Editing an antibody against a bacterial 3-hydroxyacyl-CoA dehydrogenase

A phenylalanine near the end of a helix is the landmark of this site on a Bacillota 3-hydroxyacyl-CoA dehydrogenase, shown here in what may be a single domain. The binder is an antibody Fv. No experiment stands behind these structures or binding outcomes; all are predictions.

Target: MLRYDYPYNGKRYLANLNTGEIHDLLNEKPQCQINEIINFKMADTYTEALVTLGFHTSYLKPNGCHYCLPSEDKG

Starting design: VH: EVQLVQSGAEVKKPGESLKISCKGSGYSDTDYYTGWVRQMPGKGLEWMGIIDPEDSLIRYSPSFQGQVTISADKSISTAYLQWSSLKASDTAMYYCARGSVSKHFLGFWGQGTLVTVSS VL: DIQMTQSPSSLSASVGDRVTITCRASQSIGLVLNWYQQKPGKAPKLLIYAARTLQSGVPSRFSGSGSGTDFTLTISSLQPEDFATYYCQQLLNPPHTFGQGTKVEVK

Structure prediction before any mutation:
């Protein structure tokens, strides 16, 4: 279930600017620990999340969260 | 409908300063990144840089880093491209562009500002 | 930095022809690629975003394909208004480089 309150604003994807991990909040799991992520940007699409991540943290390797976005998990 | 209106054409001499503008208007209240693109006469598109209006973070192409300044005033939905000292090689068309489908995919383009720098 | 190489640099075609333009990235960019059309004296126009998704208002004869490093723009049946220069652009990492362009000219 999406998070509609600020700063999540009902957007589907969360790009963690500290780790490069991308979360799909439609598939959020407790193991994602979304509440512990402080430095992030929200996006409506996975592609937007990648662009945002690359713009802000070009040295971080994009990686899908093992729990909520396993199809993009690179290990 | 989002519209981008750029400042008018400029005729300048080498060594002069210049600041051109890109003002957005429309019904959208989404934050749009603004990019600047140079096109020299008869040449292709060159990405100059982009600014995120939310935190004012700027990324420049290496070719333009230190050569121009990108800035924004989000209170008036305006981005700027600025030179402290123009060269004849700066003669070109300059486009601004903003996101249309998302903040980053440049679907809205200004009409261009022709800058002519001649001695 | 990621370099984008378009091929061919120019081509001559007739109305009704199938036109194929390719763009190659120097490293994988996933699907993070746009295609633009530019006519003389006009600003570029976004045709396709995220490699394969047609921008609203763009005719269905335009399509994009590919992922990773190899991308293709296809015009299924060239129309008179399609004579223009086409550019790809990667947006995965700054600088968001453009390809050098492909000019489609009347044969």
């Amino acid at each position: 279930m999406l998070r509609y309150d600020y700063p999540y604003n009902g957007k589907r994807y969360l790009a963690n600017l500290n780790t490069g991990e991308i979360h799909d909040l439609l598939n959020e799991k407790p193991q994602c620990q979304i509440n512990e992520i402080i430095n992030f940007k929200m996006a409506d699409t996975y592609t937007e999340a990648l662009v945002t991540l690359g713009f802000h943290t070009s040295y971080l390797k994009p990686n899908g969260c093992h729990y909520c976005l396993p199809s993009e998990d690179k290990g | 409908e989002v519209q981008l209106v750029q400042s008018g054409a400029e005729v300048k001499k080498p060594g002069e300063s210049l600041k051109i503008s890109c003002k957005g208007s429309g019904y959208s209240d989404t934050d749009y990144y603004t990019g600047w693109v140079r096109q020299m006469p008869g040449k292709g598109l060159e990405w100059m840089g982009i600014i995120d209006p939310e935190d004012s973070l700027i990324r420049y192409s290496p070719s333009f880093q230190g050569q121009v300044t990108i800035s924004a005033d989000k209170s008036i939905s305006t981005a700027y491209l600025q030179w402290s000292s123009l060269k004849a090689s700066d003669t070109a068309m300059y486009y601004c562009a903003r996101g249309s489908v998302s903040k980053h995919f440049l679907g809205f383009w200004g009409q261009g500002t022709l800058v002519t720098v001649s001695s | 930095d990621i370099q984008m190489t378009q091929s061919p640099s120019s081509l001559s075609a007739s109305v009704g022809d199938r036109v194929t333009i390719t763009c190659r990235a120097s490293q994988s960019i996933g699907l993070v690629l746009n295609w633009y059309q530019q006519k003389p004296g006009k600003a570029p126009k976004l045709l396709i975003y995220a490699a394969r998704t047609l921008q609203s208002g763009v005719p269905s004869r335009f399509s994009g394909s590919g992922s990773g490093t190899d991308f293709t723009l296809t015009i299924s049946s060239l129309q008179p208004e399609d004579f223009a220069t086409y550019y790809c652009q990667q947006l995965l990492n700054p600088p968001h480089t453009f390809g050098q362009g492909t000019k489609v000219e009347v044969k």

Antibody residues carry H: or L: for the heavy or light chain and are numbered sequentially along each; target residues have no prefix. The phenylalanine is F55, and the helical stretch around it runs from Y46 to H56. Each variant is made from, and compared with, the baseline, the best design so far.

1. H:L57 rests against F55 and H56, and L:P94 against F55. Should I worry that H:L57F with L:P94S might wreck binding? Prediction: Yes, binding becomes far worse. The model cannot place the antibody reliably. Extra bulk on one side of F55 or a lost proline ring on another could be responsible.

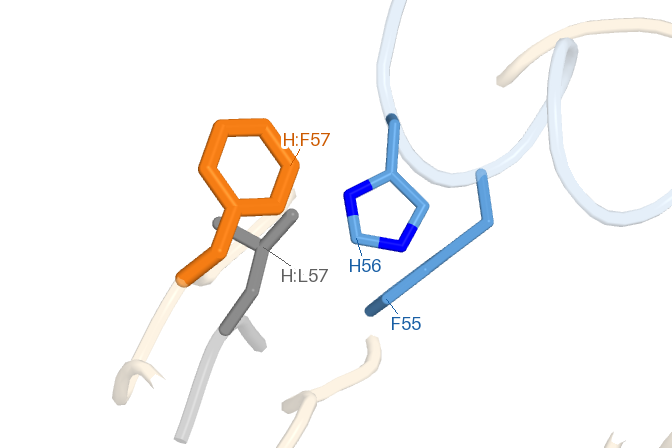
H:L57F beside F55 and H56, with the old side chain gray, the new one orange and target residues blue. These views use one predicted model apiece and draw its polar contacts as dashes; a bond that most other predictions lack is treated as absent in the text.

2. H:F105 touches T47, while L:L92 grazes L50, V51 and G54. In the model, does H:F105Y with L:L92I tighten or loosen the complex? Prediction: It loosens it. No dependable pose emerges, so contacts cannot explain why these modest changes hurt.

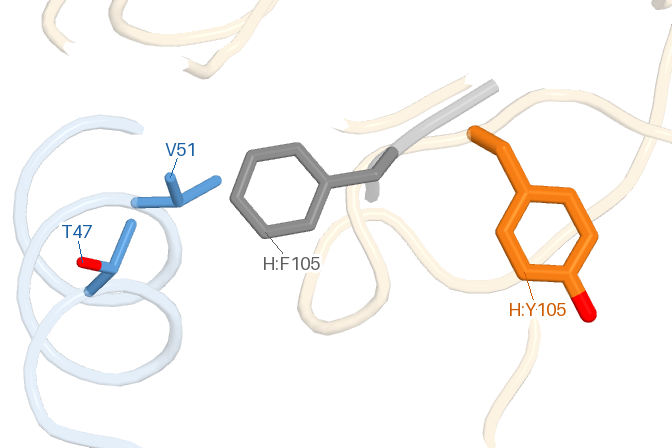
H:F105Y with T47 and V51.

3. H:H104 lies against V51 and T52, hydrogen-bonding to the latter; L:G30 has no steady contact. Would I regret ordering H:H104L with L:G30D? Prediction: No, binding improves, and both edits enter the baseline. H:L104 keeps the V51 contact, L:D30 reaches L50 despite the like-charged E72 nearby, and L:V32 trades T47 for V51. Nonpolar packing around V51 may outweigh the lost hydrogen bond, though neither edit is tested alone.

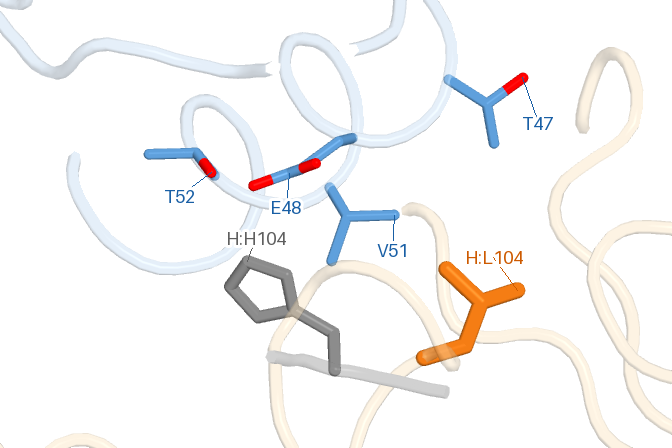
H:H104L with T47, E48, V51 and T52.

4. H:R59 leans on F55 and hydrogen-bonds to the backbone of F55 and H56; H:F105 now meets V51. Is H:R59K with H:F105A expected to enhance or reduce affinity? Prediction: To reduce it. Lysine still touches F55 but loses the backbone bonds, and both H:A105 and H:V101 leave V51. A new hydrogen bond from H:D55 to H56 apparently cannot compensate.

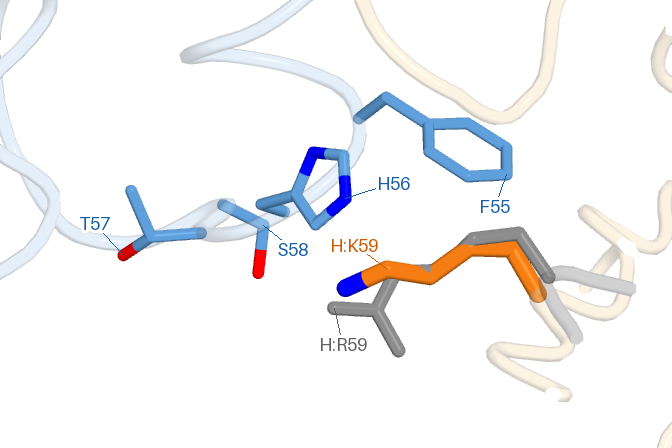
H:R59K with F55, H56, T57 and S58.

5. H:L57 contacts F55 and H56, L:P94 contacts F55, and L:D30 sits against L50 near E72. Should I fear for binding with H:L57S, L:D30E and L:P94E? Prediction: Yes, it falls sharply, and the antibody's placement becomes uncertain. Replacing nonpolar neighbours of F55 with polar ones is a plausible cause, although the longer acid at L:30 may contribute.

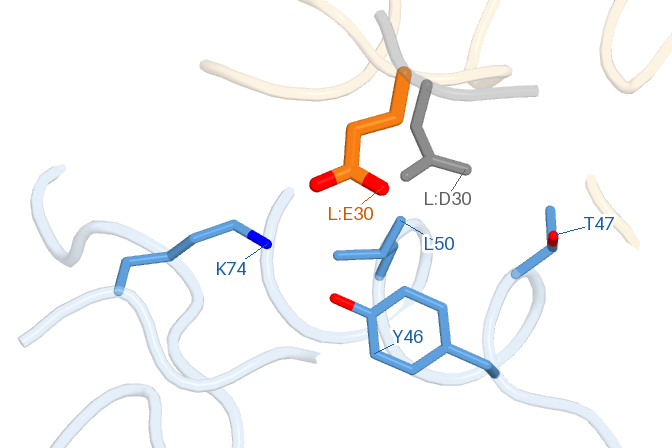
L:D30E with Y46, T47, L50 and K74.

6. H:R59 holds the ring of F55 and the backbone there and at H56, and L:L92 touches L50. Does H:R59K with L:L92Y tighten or loosen the modelled complex? Prediction: Neither; it is about the same, and the baseline stays. Lysine again keeps only the F55 packing, while tyrosine reaches P62. This points to H:F105A as the trouble in variant 4, unless the tyrosine is offsetting a cost here.

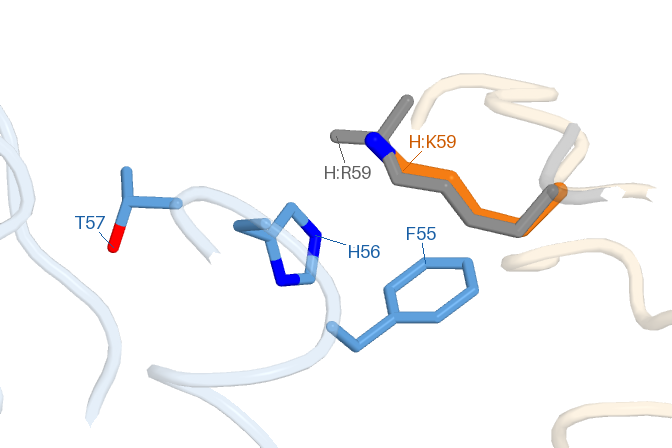
H:R59K with F55, H56 and T57.

7. L:L92 rests on L50, and L:N93 skims G54 and S58. Is L:L92P with L:N93L an order I'd regret? Prediction: Probably; binding gets much worse. There is no trustworthy pose to inspect, but proline restricts the backbone and may distort this light-chain loop.

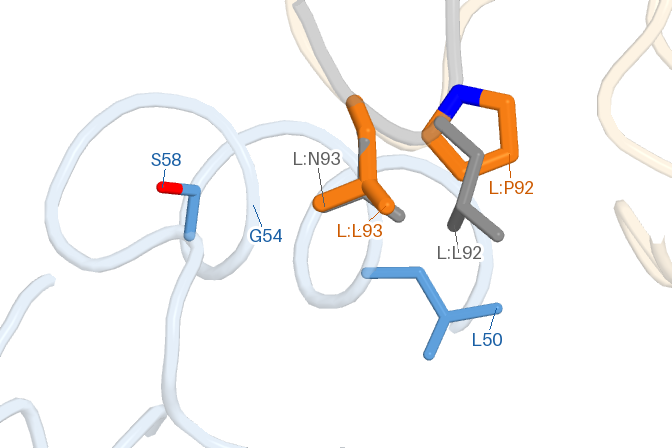
L:L92P and L:N93L with L50, G54 and S58.

8. H:Y33 touches F55 and hydrogen-bonds to H56, while L:L92 contacts L50. Should H:Y33I with L:L92K raise or lower affinity? Prediction: Lower it. Both new side chains keep the packing partners, but the H56 bond disappears, even as H:D55 pairs with K41 and H:L104 reaches T47. The lost bond or a charge beside nonpolar L50 may be the cost.

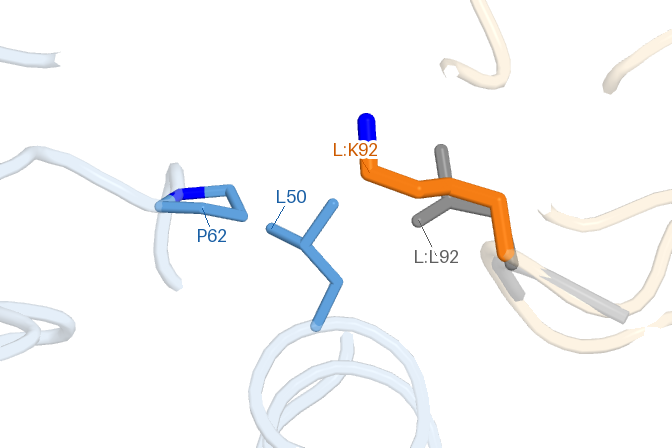
L:L92K with L50 and P62.

9. H:L57 and H:R59 both engage F55 and H56, and H:L104 covers V51. Need I worry about combining H:L57F, H:R59F and H:L104V? Prediction: Yes, binding is far worse. The model finds no convincing arrangement. Added rings may crowd F55, and H:L57F also features in variant 1, though never alone.

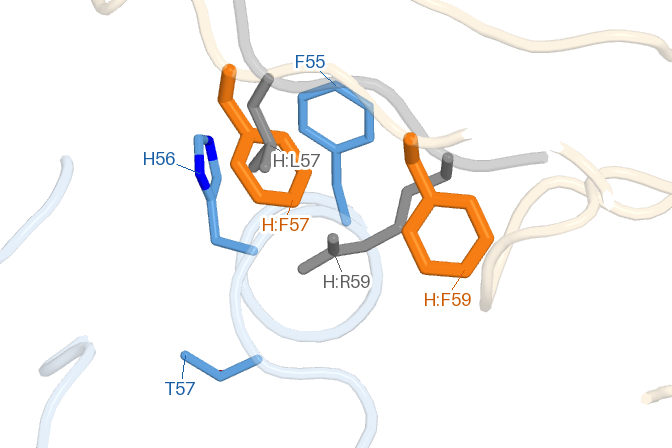
H:L57F and H:R59F with F55, H56 and T57.

10. H:D55 only brushes K41 and H56, as L:N93 does G54 and S58. Does H:D55P with L:N93Q make the computed complex tighter or looser? Prediction: Much looser. Proline meets H56, glutamine meets G54 and H:D52 pairs with K41, while H:V101 leaves V51. These contacts hardly explain so large a drop; proline may strain its loop.

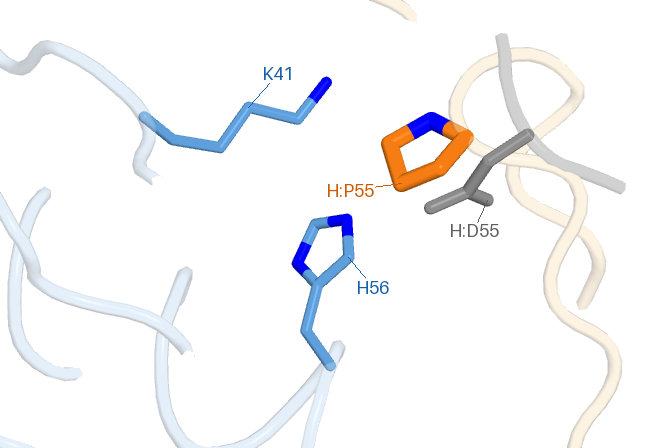
H:D55P with K41 and H56, the old binder laid onto the new pose.

11. L:L92 contacts L50, L:N93 grazes G54 and S58, and L:H96 has no steady partner. Would I be sorry to order L:L92V, L:N93R and L:H96Y together? Prediction: No, binding improves, and all three join the baseline. Arginine lies against G54 and S58, tyrosine just reaches F55, and valine only skims L50 and G54. Arginine's long chain may exploit the open surface over glycine, but the credit cannot be divided.

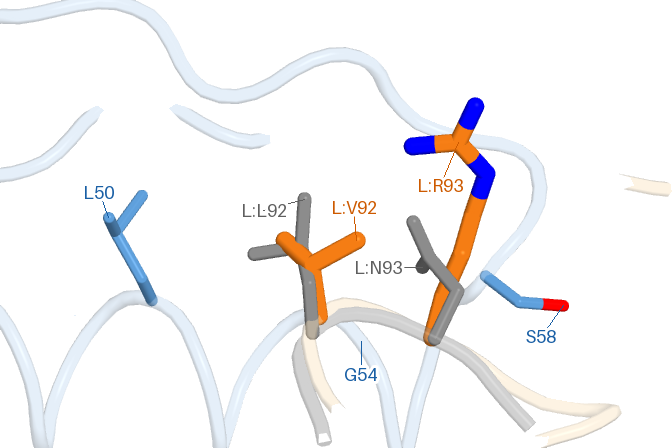
L:L92V and L:N93R with L50, G54 and S58.

12. H:L104 and H:F105 both sit against V51. Is H:L104Y with H:F105Y likely to strengthen or weaken binding? Prediction: To weaken it. H:Y104 spreads across T47, E48 and V51, but H:Y105 has no steady contact and L:R93 leaves S58. The larger side chains may nudge the antibody out of its better fit.

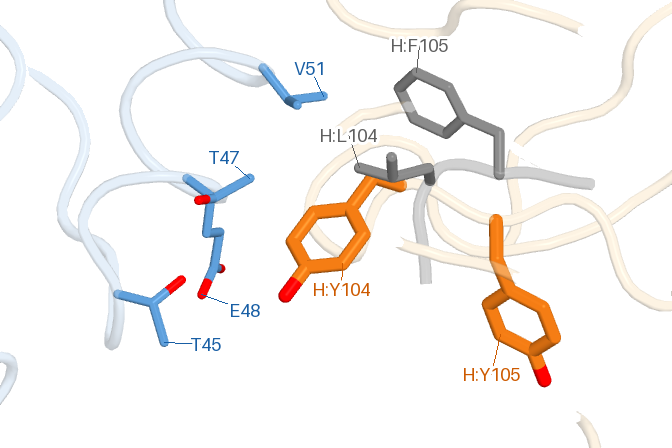
H:L104Y and H:F105Y with T45, T47, E48 and V51.

13. H:G107 makes no lasting target contact, and L:L91 just reaches V51. Could H:G107D with L:L91Y spoil binding? Prediction: Yes, it worsens. Neither residue gains a partner. H:V101 and H:F105 leave V51, and H:S102 replaces H:V101 at E48, suggesting an indirect reshaping of that heavy-chain loop.

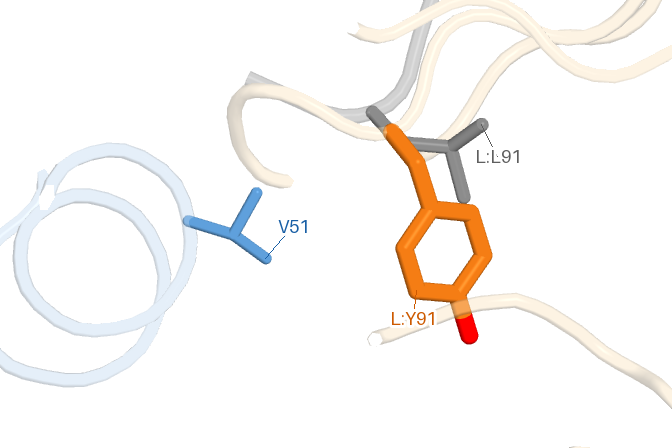
L:L91Y beside V51.

14. H:F105 contacts V51, and L:V32 contacts L50 and V51. In the model, does H:F105R with L:V32A tighten or loosen the complex? Prediction: It tightens it, and this becomes the baseline. Arginine has no steady contact and alanine only grazes T47 and V51. However, H:K103 now forms salt bridges with D44 and E48, and L:D30 is no longer close to E72. The pair may permit a shift that matches charges better, at the price of H:V101's packing.

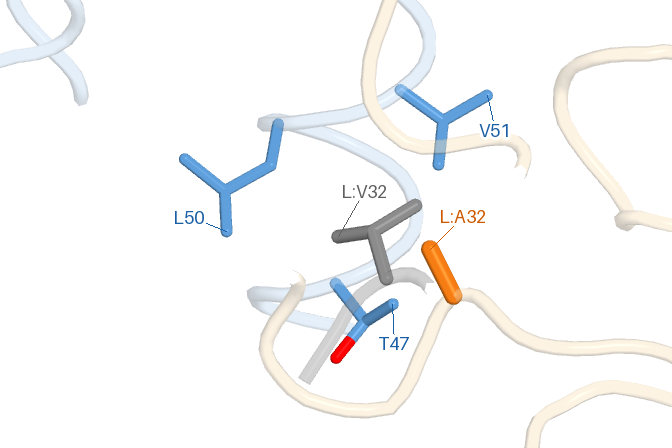
L:V32A with T47, L50 and V51.

15. H:K103 pairs with D44 and E48, near the like-charged K11, and L:P94 rests on F55. Would I regret H:K103R with L:P94R? Prediction: Probably; binding gets worse. L:R94 keeps F55 and hydrogen-bonds to S58 and the backbone of G54 and F55. Yet H:R103 loses the salt bridges and L:R93 leaves G54, which likely outweighs those gains.

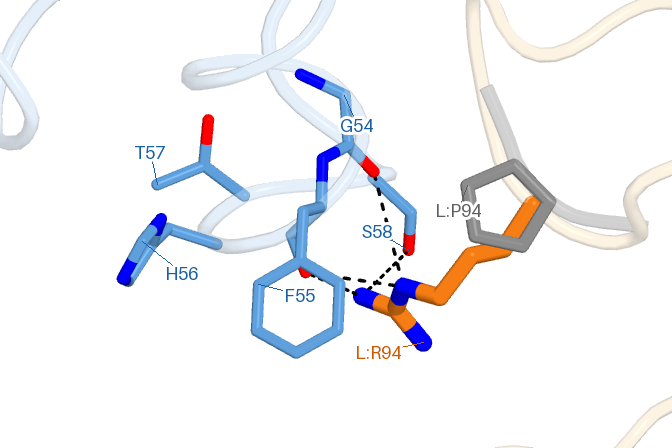
L:P94R with G54, F55, H56, T57 and S58.

16. H:Y33 touches F55, H:L104 touches V51, and L:V92 skims L50, V51 and G54. Are H:Y33V, H:L104Y and L:V92I together expected to enhance or reduce affinity? Prediction: To reduce it. Valine keeps F55, isoleucine meets L50, and tyrosine adds T47 and E48, including a backbone hydrogen bond to E48. The contacts do not explain the decline, though H:L104Y is shared with variant 12.

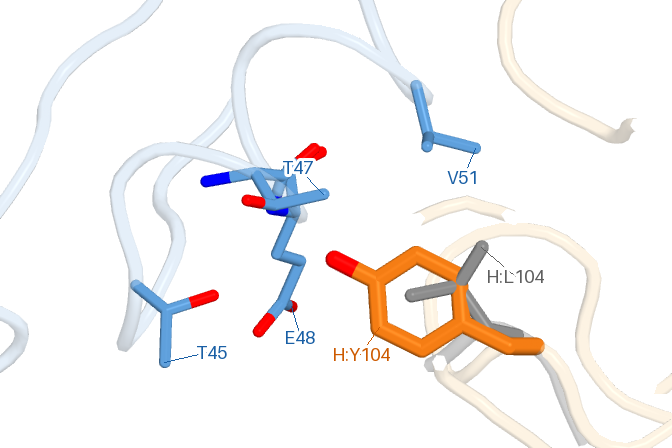
H:L104Y with T45, T47, E48 and V51.

17. H:V101 grazes V51, H:K103 bridges D44 and E48, and L:V92 brushes L50, V51 and G54. Should I be nervous about H:V101K, H:K103Y and L:V92L? Prediction: Yes, binding worsens. H:K101 finds no partner, leucine meets L50, and tyrosine lies along T45, T47 and E48, hydrogen-bonding to T45. H:S102 also bonds to E48, but neutral contacts seem a poor substitute for the salt bridges.

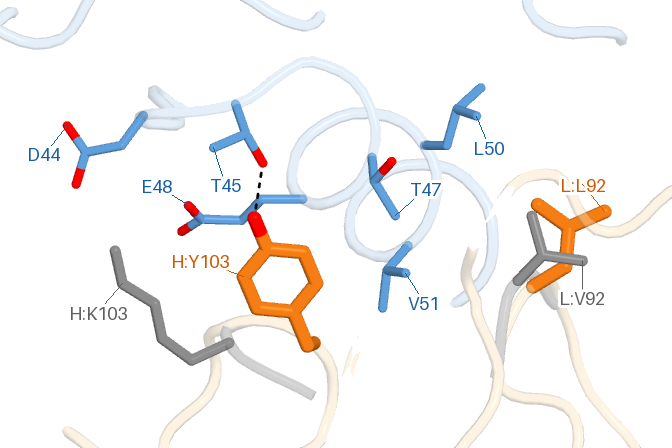
H:K103Y and L:V92L with D44, T45, T47, E48, L50 and V51.

18. H:Y33 and H:L57 both lie against F55. Does H:Y33G with H:L57I tighten or loosen the modelled complex? Prediction: Neither; it is roughly unchanged, and the baseline stays. Glycine gives up the contact, while isoleucine preserves its own. The remaining neighbours may cover F55 well enough without the tyrosine.

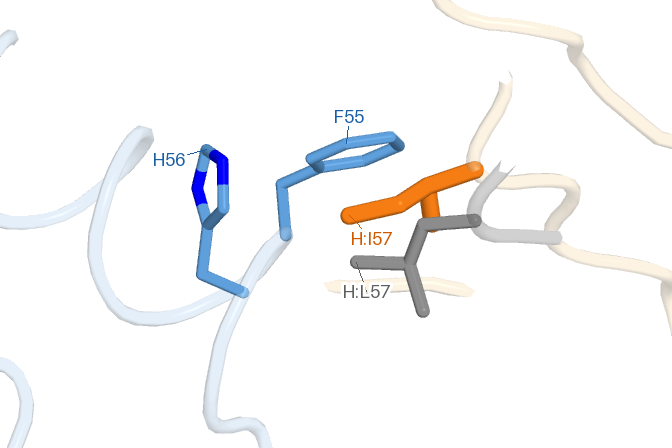
H:L57I with F55 and H56.

The best design is variant 14, predicted to bind far better than the start, with a confidently modelled interface. It carries H:H104L, H:F105R, L:G30D, L:V32A, L:L92V, L:N93R and L:H96Y.

Final design: VH: EVQLVQSGAEVKKPGESLKISCKGSGYSDTDYYTGWVRQMPGKGLEWMGIIDPEDSLIRYSPSFQGQVTISADKSISTAYLQWSSLKASDTAMYYCARGSVSKLRLGFWGQGTLVTVSS VL: DIQMTQSPSSLSASVGDRVTITCRASQSIDLALNWYQQKPGKAPKLLIYAARTLQSGVPSRFSGSGSGTDFTLTISSLQPEDFATYYCQQLVRPPYTFGQGTKVEVK

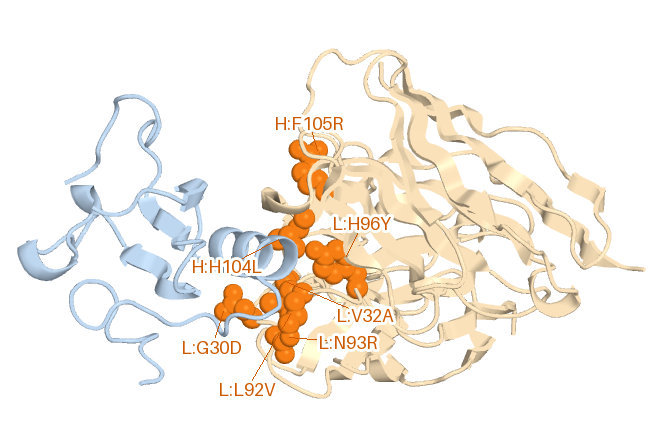
The final complex, with the target pale blue, the binder pale orange and side chains that differ from the start as orange spheres.

The predictions favor a largely nonpolar pocket for F55, lined by H:Y33, H:I50, H:D52, H:L57, H:R59 and L:P94. Within it they favor leucine or isoleucine at H:57 and proline at L:94. The ring of H:Y33 and the backbone hydrogen bonds of H:R59 appear more negotiable.

Along the helix, they favor leucine at H:104 against V51 and lysine at H:103 facing D44 and E48, accompanied by H:R105 and a small L:A32. L:D30 packs against Y46 and L50 and hydrogen-bonds to T47, L:L31 also touches T47, and the long L:R93 covers G54.

Since edits always come in groups, the cautions are inferences. The predictions disfavor phenylalanine or serine at H:57, tyrosine at H:104 or H:105, new prolines at H:55 or L:92, and trading the H:K103 salt bridges for extra contacts elsewhere.